Mutating a minibinder against a coil containing protein

The target was a coil containing protein, with this sequence: MAIKTLNKYRDSKGEEHLIAEMKTAKLTKAYQSNFAKLKTVKRAIKVKGYANPVQERRVKELDLVVKSLKAELVIRNPFDLDGILNHGI

The starting minibinder had this sequence: NEEDEGLGGGSGRAIMERILRRNIPEYIEVMFLLVENLSPKEKKKYRKRVKDLRRKTKKSKDVYLSYELVNDLIIEVIKEYKKHRAANQ

Predicted starting complex, target first:
């Protein structure tokens, strides 16, 4: 099934932002933060050897958020993909 | 070491090829995500073009040509996506 990207991002304070309108610096930090959360959940699943329904939903939700933020960063600067993928590493 | 920065530099070429090989599938993934937001006619057209390019880049040993073709297509996909986004505002 094809998945459309999200139009809105809910930050840690619970505030909603239109992704297309977020400043690039905030968008980058949101991408890095959510990518880290996704990696943490995936690592926990790998250690346990299976995913319960809550973890499965969380991975799907985080994956969609991460992909949506990444797509917007690429739209803004397609020639800096390497910088986007580095996640500040 | 200007020679190491050019096409003739052995370590410079190896590093650049690694970067390009990593980035190509990431651009392709982003293109698929963006294409899902286009009109039905444009979606069908661009899905086929992205699929064909993915196949071509997987078979090709010329990573520089592959990267050029990927860059050309993502620029086109982004333009179409922006037109669709503006029309739906």
């Amino acid at each position: 099934m094809a998945i459309k990207t999200l139009n809105k991002y809910r930050d840690s304070k619970g505030e909603e932002h239109l992704i297309a309108e977020m400043k690039t610096a905030k968008l980058t930090k949101a991408y890095q933060s959510n990518f880290a959360k996704l990696k943490t959940v995936k690592r926990a699943i790998k250690v346990k050897g299976y995913a319960n329904p809550v973890q499965e939903r969380r991975v799907k939700e985080l994956d969609l958020v991460v992909k949506s933020l990444k797509a917007e960063l690429v739209i803004r600067n397609p020639f800096d993909l390497d910088g986007i993928l580095n996640h500040g590493i | 070491n200007e020679e190491d920065e050019g096409l003739g530099g052995g370590s410079g070429r190896a590093i650049m090829e690694r970067i390009l090989r990593r980035n190509i599938p990431e651009y392709i993934e982003v293109m698929f995500l963006l294409v899902e937001n286009l009109s039905p006619k444009e979606k069908k057209k661009y899905r086929k073009r992205v699929k064909d390019l993915r196949r071509k880049t997987k078979k090709s040993k010329d990573v520089y040509l592959s990267y050029e073709l990927v860059n050309d297509l993502i620029i086109e996909v982004i333009k179409e996506y922006k037109k669709h986004r503006a029309a739906n505002q």

All structures and effects on binding were predicted by computer, and none was measured.

Judged against the starting design, E26D was predicted to diminish binding. In the binder's first helix, Glu26 had formed a salt bridge with the target's Lys70 and packed against its Leu85. Aspartate kept the bridge, rested against Lys70 and hydrogen bonded to the target's His87, but no longer touched Leu85. Since the charge was unchanged, glutamate's extra length probably mattered, and the mutation was dropped.

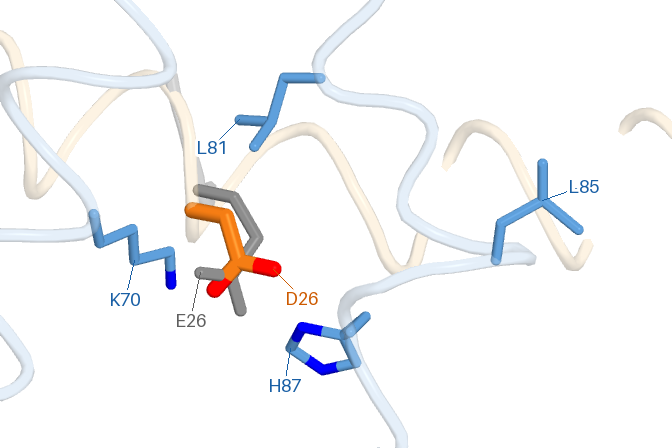
E26D is shown near the target's Lys70, Leu81, Leu85 and His87, with the old side chain gray, the new one orange and target residues blue. Dashes in these pictures mark polar contacts in a single prediction; only those that persist from model to model count as bonds in the text.

The mutant combining L33M, N37Q and Y67S kept about the same predicted affinity. In the first helix, Leu33 had lain against the target's Lys67, and the longer methionine also reached its Ile3 and Thr5. Position 37 only grazed the target with either amide, while position 67, in the third helix, made no lasting contact before or after. The added packing brought no net benefit, so the starting design stayed.

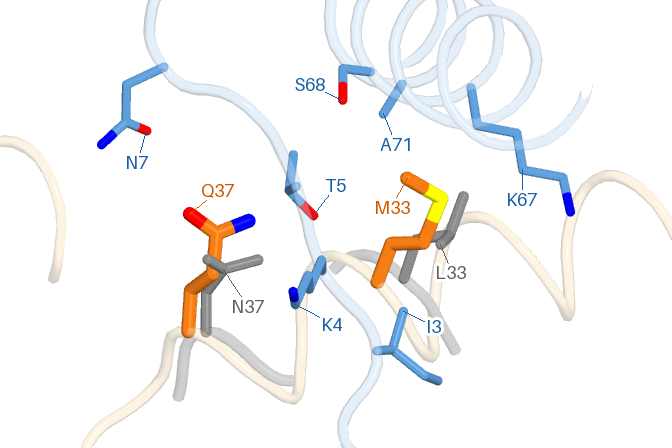
L33M and N37Q are shown with the target's Ile3, Lys4, Thr5, Asn7, Lys67, Ser68 and Ala71.

For Y27F, the computed verdict on binding was unfavorable. Tyr27, in the binder's first helix, had hydrogen bonded to the backbone of the target's Pro78 and packed against Pro78 and Leu81. Phenylalanine, which lacks only the hydroxyl, lost those contacts and met the target's Val74 instead. The hydroxyl may therefore have both supplied a bond and held the ring in place. Tyrosine was retained.

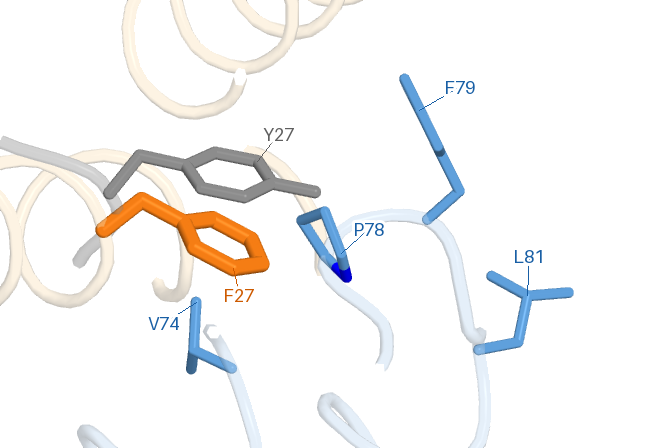
Y27F is shown among the target's Val74, Pro78, Phe79 and Leu81.

With E26V, I78F and K82L together, modelled binding was far weaker than that of the best design so far, and no reliable bound arrangement emerged. Valine removed the charge that had paired with the target's Lys70. In the third helix, phenylalanine added bulk where Ile78 had fitted against the target's Ile75 and Pro78, and leucine replaced a lysine that only brushed the target's Ile75. The set was rejected, with no way to apportion the loss.

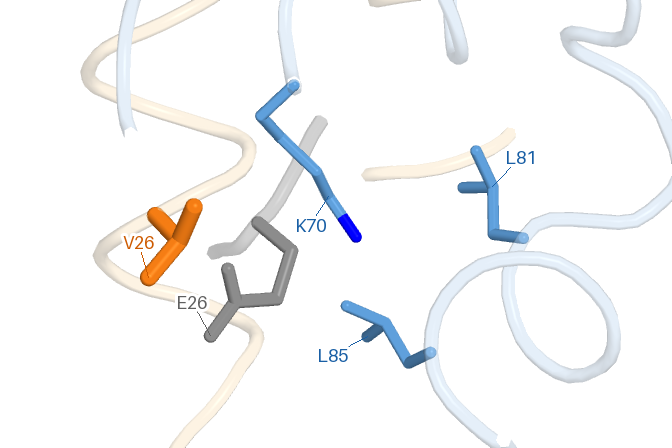
E26V is shown beside the target's Lys70, Leu81 and Leu85.

Compared with the best design so far, E36L, N37V and K82R were predicted to reduce binding sharply. The binder's Glu36 had packed on the target's Ala2, Asn37 had skimmed its Lys4 and Thr5, and Lys82 had lain at the edge of the interface. The mutant could not be placed on the target with confidence and was discarded. Making neighboring polar positions hydrophobic may have been costly, but the light original contacts did not explain so large a loss.

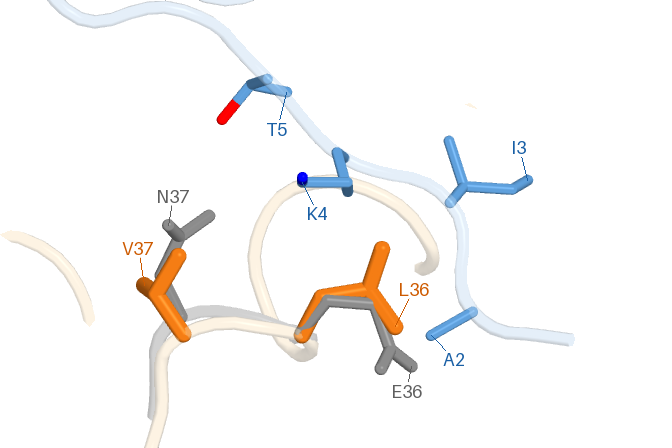
E36L and N37V are shown with the target's Ala2, Ile3, Lys4 and Thr5.

The I75M mutant was expected to keep its affinity. The binder's Ile75, in the third helix, had packed against the target's Pro78 and Phe79, and methionine did the same. This nonpolar patch apparently accepted a branched or a flexible hydrophobic side chain. With nothing gained, isoleucine stayed.

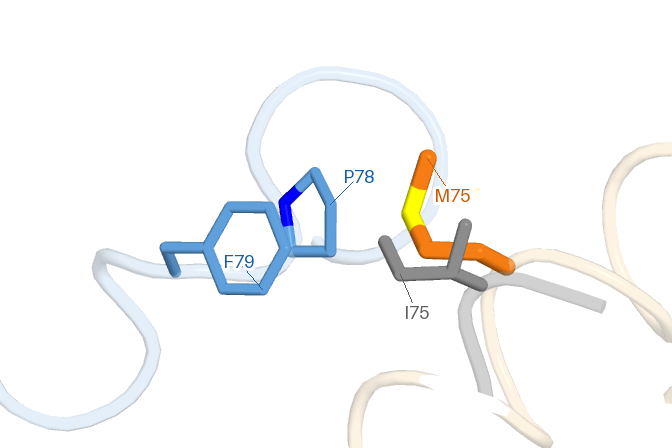
I75M is shown against the target's Pro78 and Phe79.

Looking at V30A, the predicted verdict was strongly unfavorable. Val30, in the binder's first helix, had sat against Ala71 and Val74 on a target helix, and with alanine there was no dependable model of the complex. Although alanine suits helices well, it was probably too small to fill this hydrophobic contact. Valine was kept.

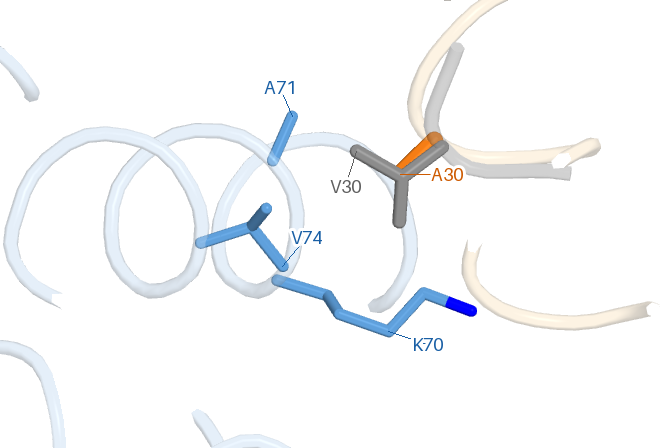
V30A is shown with the target's Lys70, Ala71 and Val74.

The N23R mutant bound more weakly in the prediction than the best design so far. Asn23, in the first helix, had packed on the target's Leu81. Arginine turned instead to the target's Asp82, lying against it and forming a salt bridge. That aspartate already paired with the binder's Arg22, so another positive partner may have added too little to repay the lost packing. The mutation was not adopted.

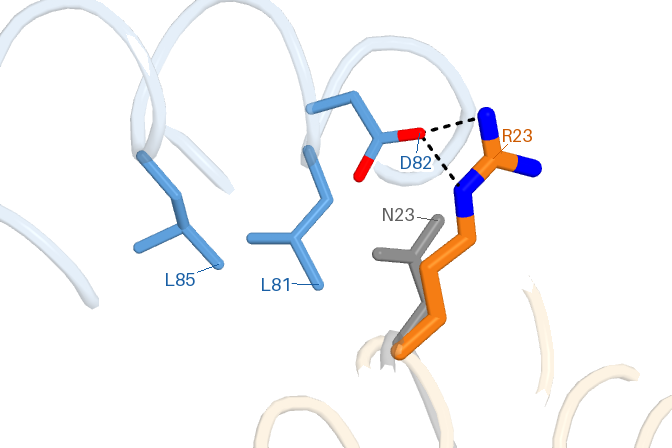
N23R is shown near the target's Leu81, Asp82 and Leu85.

Relative to the best design so far, N37E diminished computed binding. Like the asparagine before it, glutamate made only glancing contact with the target's Lys4 and Thr5, and it formed no salt bridge with the lysine. Farther along the helix, the binder's Asn23 lost its packing on the target's Leu81. The local contacts offered no clear explanation, and Asn37 remained.

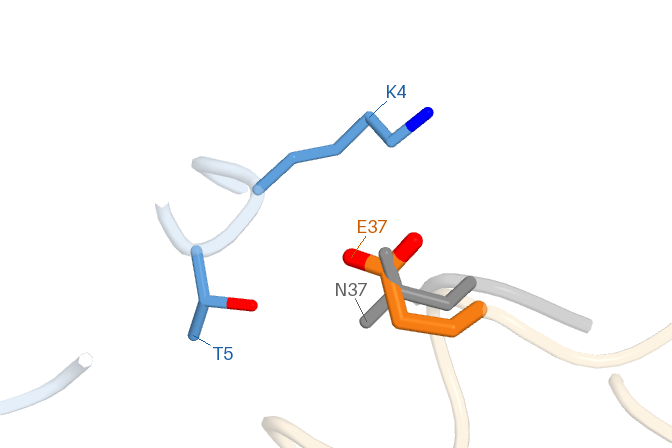
N37E is shown beside the target's Lys4 and Thr5.

The mutant carrying E2S, N37Q and Y81F held roughly the same predicted affinity. Position 2, in a binder loop, had no stable target contact either way, while Gln37 gained a hydrogen bond to the target's Thr5. In the third helix, Phe81 packed on the target's Ile75 as tyrosine had, suggesting that this hydroxyl was dispensable. The binder's Leu33 and Glu36 left the target's Lys67 and Ala2, respectively, for its Ile3. None of the mutations was carried forward.

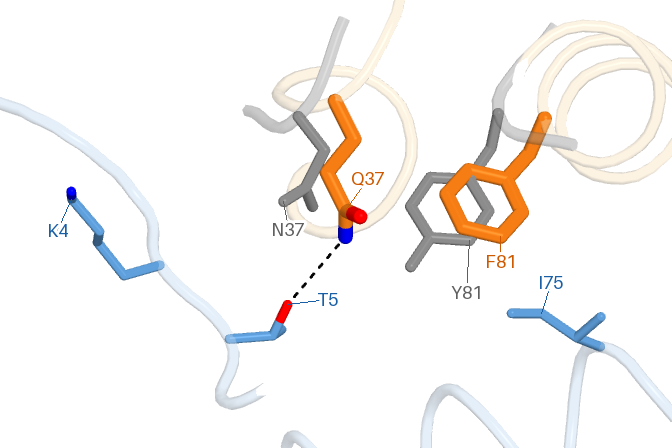
N37Q and Y81F are shown with the target's Lys4, Thr5 and Ile75.

For G10P, L33M and N71L together, the modelled verdict was favorable. Position 10, in the first helix, stayed clear of the target. Met33 kept leucine's contact with the target's Lys67 and added Thr5. In the third helix, Asn71 had made no persistent contact, whereas leucine packed against the target's Phe79, a natural partner for a hydrophobic side chain. The binder's Glu26, Glu29 and Glu36 also gained packing on the target's Leu81, Lys67 and Lys4, respectively.

Covering Phe79 was a plausible source of the gain, especially as L33M had appeared earlier in a neutral mutant, but no mutation was tested alone. All three were carried forward in the new best design so far.

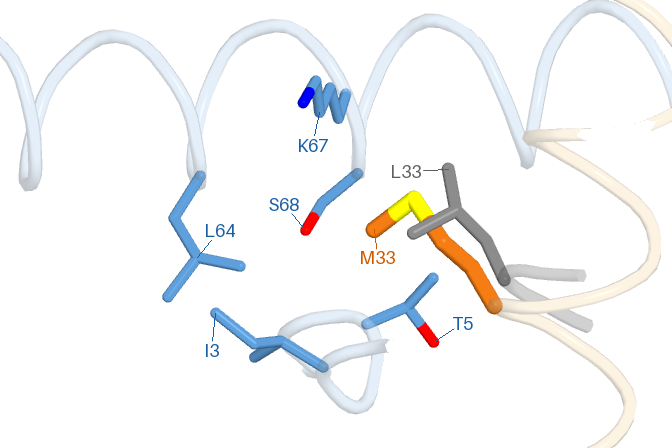
L33M is shown among the target's Ile3, Thr5, Leu64, Lys67 and Ser68.

Adding L34F gave far weaker predicted binding than that of the best design so far. Leu34, in the binder's first helix, had packed on the target's Ile75, and phenylalanine left no trustworthy bound structure. The binder's Ile78 and Tyr81 leaned on that same target residue, so there may have been no room for a rigid ring. Leucine stayed.

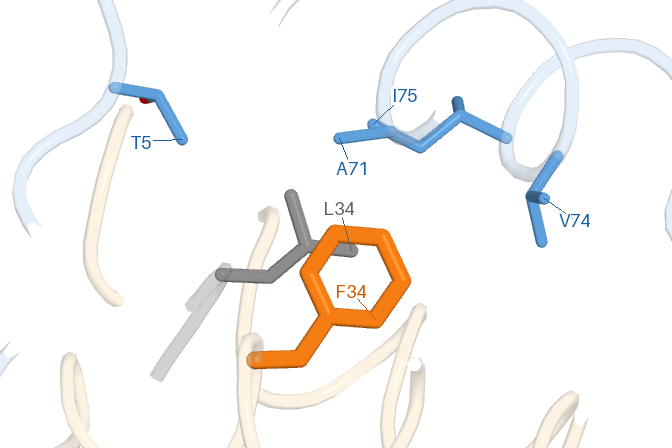
L34F is shown with the target's Thr5, Ala71, Val74 and Ile75.

Set against the best design so far, I19M, Y27A and K82R greatly diminished predicted binding. In the first helix, Met19 packed on the target's Asp82 and Asn86, where isoleucine had scarcely reached Asp82. The binder's Arg82 gained a hydrogen bond to the backbone of the target's Ile75. Alanine, however, gave up Tyr27's backbone hydrogen bond and its packing on the target's Val74, Pro78 and Leu81, and other binder contacts with Leu81 and Lys70 were rearranged or lost. Removing the tyrosine was a likely cause, consistent with Y27F, though it was not isolated here. The set was dropped.

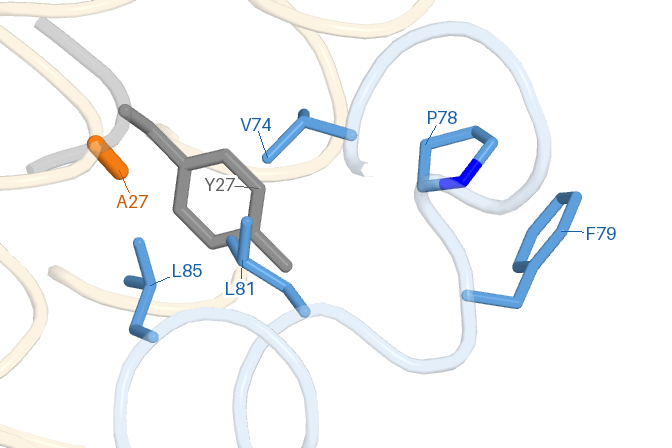
Y27A is shown among the target's Val74, Pro78, Phe79, Leu81 and Leu85.

The F32S mutant gained predicted affinity. At this position in the first helix, phenylalanine and serine alike hardly reached the target's Ala2. Elsewhere, the binder's Arg22 gained packing on the target's Leu85, while Asn23 lost a hydrogen bond to the target's Asp82 and Glu26 lost contact with its Leu81. These shifts did not readily account for the improvement, although a small polar residue may have suited the interface rim better than a largely unused ring. F32S was carried forward into the best design so far.

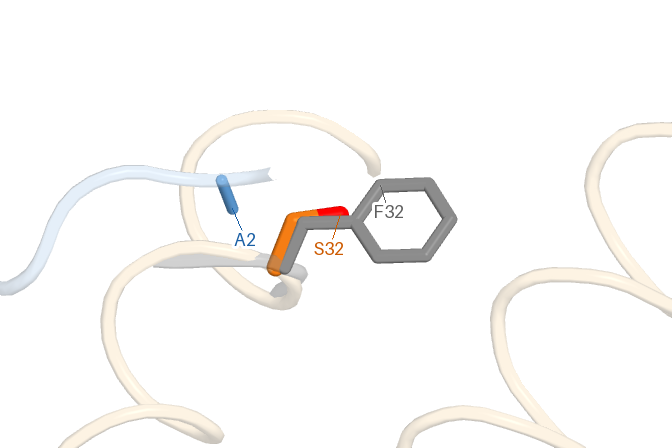
F32S is shown near the target's Ala2.

In the case of E29R, the computed verdict was unfavorable. Glu29, in the binder's first helix, had packed against the target's Lys67 and formed a salt bridge with it. Arginine kept the packing but brought a positive charge close to both Lys67 and Lys70 of the target. Trading attraction for repulsion probably caused the loss, and glutamate was retained.

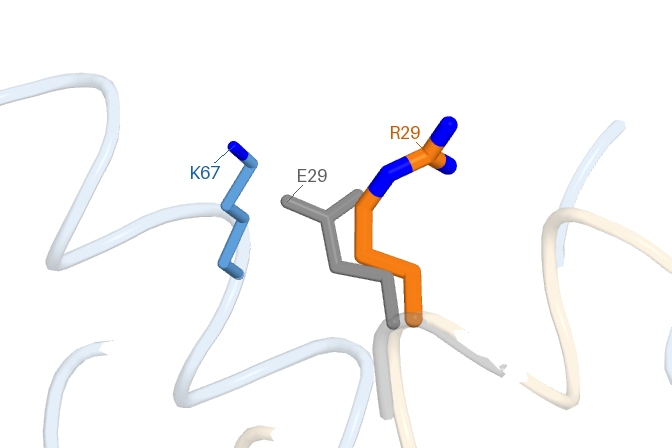
E29R is shown beside the target's Lys67.

With N23H, N37Q and Y67K, modelled binding was much weaker than that of the best design so far. His23 only brushed the target's Leu81, on which asparagine had packed. Gln37 lost the packing on the target's Lys4 and the hydrogen bond to Thr5 that Asn37 made in this background. The binder's Lys67, unlike the tyrosine it replaced, packed on the target's Leu81 and paired with its Asp82. The binder shifted position, and its Arg22 lost both Asp82 and Leu85 of the target. New contacts seemingly displaced better ones, though no single mutation could be blamed, and the set was rejected.

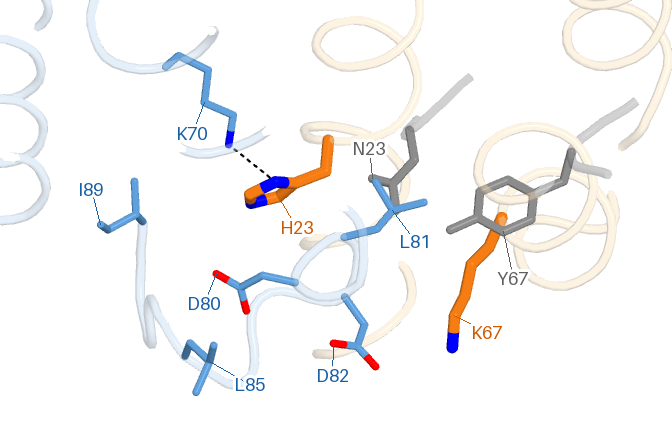
N23H and Y67K are shown with the target's Lys70, Asp80, Leu81, Asp82, Leu85 and Ile89.

The best design overall carried G10P, F32S, L33M and N71L. It had a confidently modelled interface and was predicted to bind far better than the starting design.

Its sequence was: NEEDEGLGGPSGRAIMERILRRNIPEYIEVMSMLVENLSPKEKKKYRKRVKDLRRKTKKSKDVYLSYELVLDLIIEVIKEYKKHRAANQ

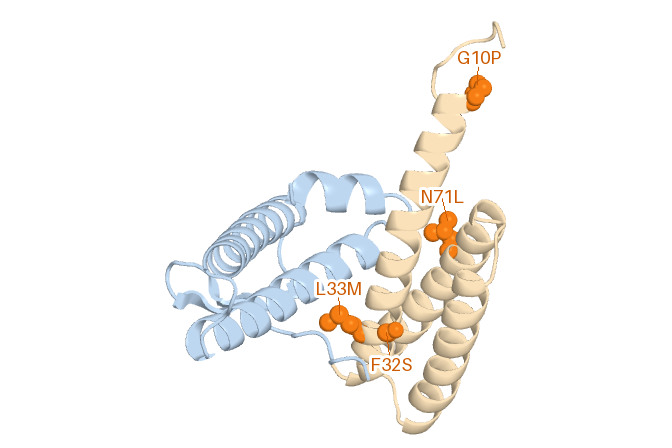
The whole final complex is shown with the target pale blue, the binder pale orange and side chains that differ from the start as orange spheres.

The predictions favored a closely fitted hydrophobic center supplied by the binder's first and third helices. Val30 covered the target's Ala71 and Val74, Leu34, Ile78 and Tyr81 gathered around its Ile75, and Tyr27 combined ring packing with a hydrogen bond to the backbone of its Pro78. Binder positions 71 and 75 offered nonpolar side chains to the target's Phe79, with isoleucine or methionine serving at 75.

Around this center, the predictions favored glutamates at binder positions 26 and 29, facing the target's Lys70 and Lys67, asparagines at 23 and 37, and serine over phenylalanine at 32. The binder's Arg22 and Arg85 paired with the target's Asp82 and Glu72, although neither was varied. The changes to avoid, by these predictions, were shortening position 26 or 30, putting a ring at 34, removing the hydroxyl at 27, placing a positive charge at 29, and trading established packing for another salt bridge to the target's Asp82.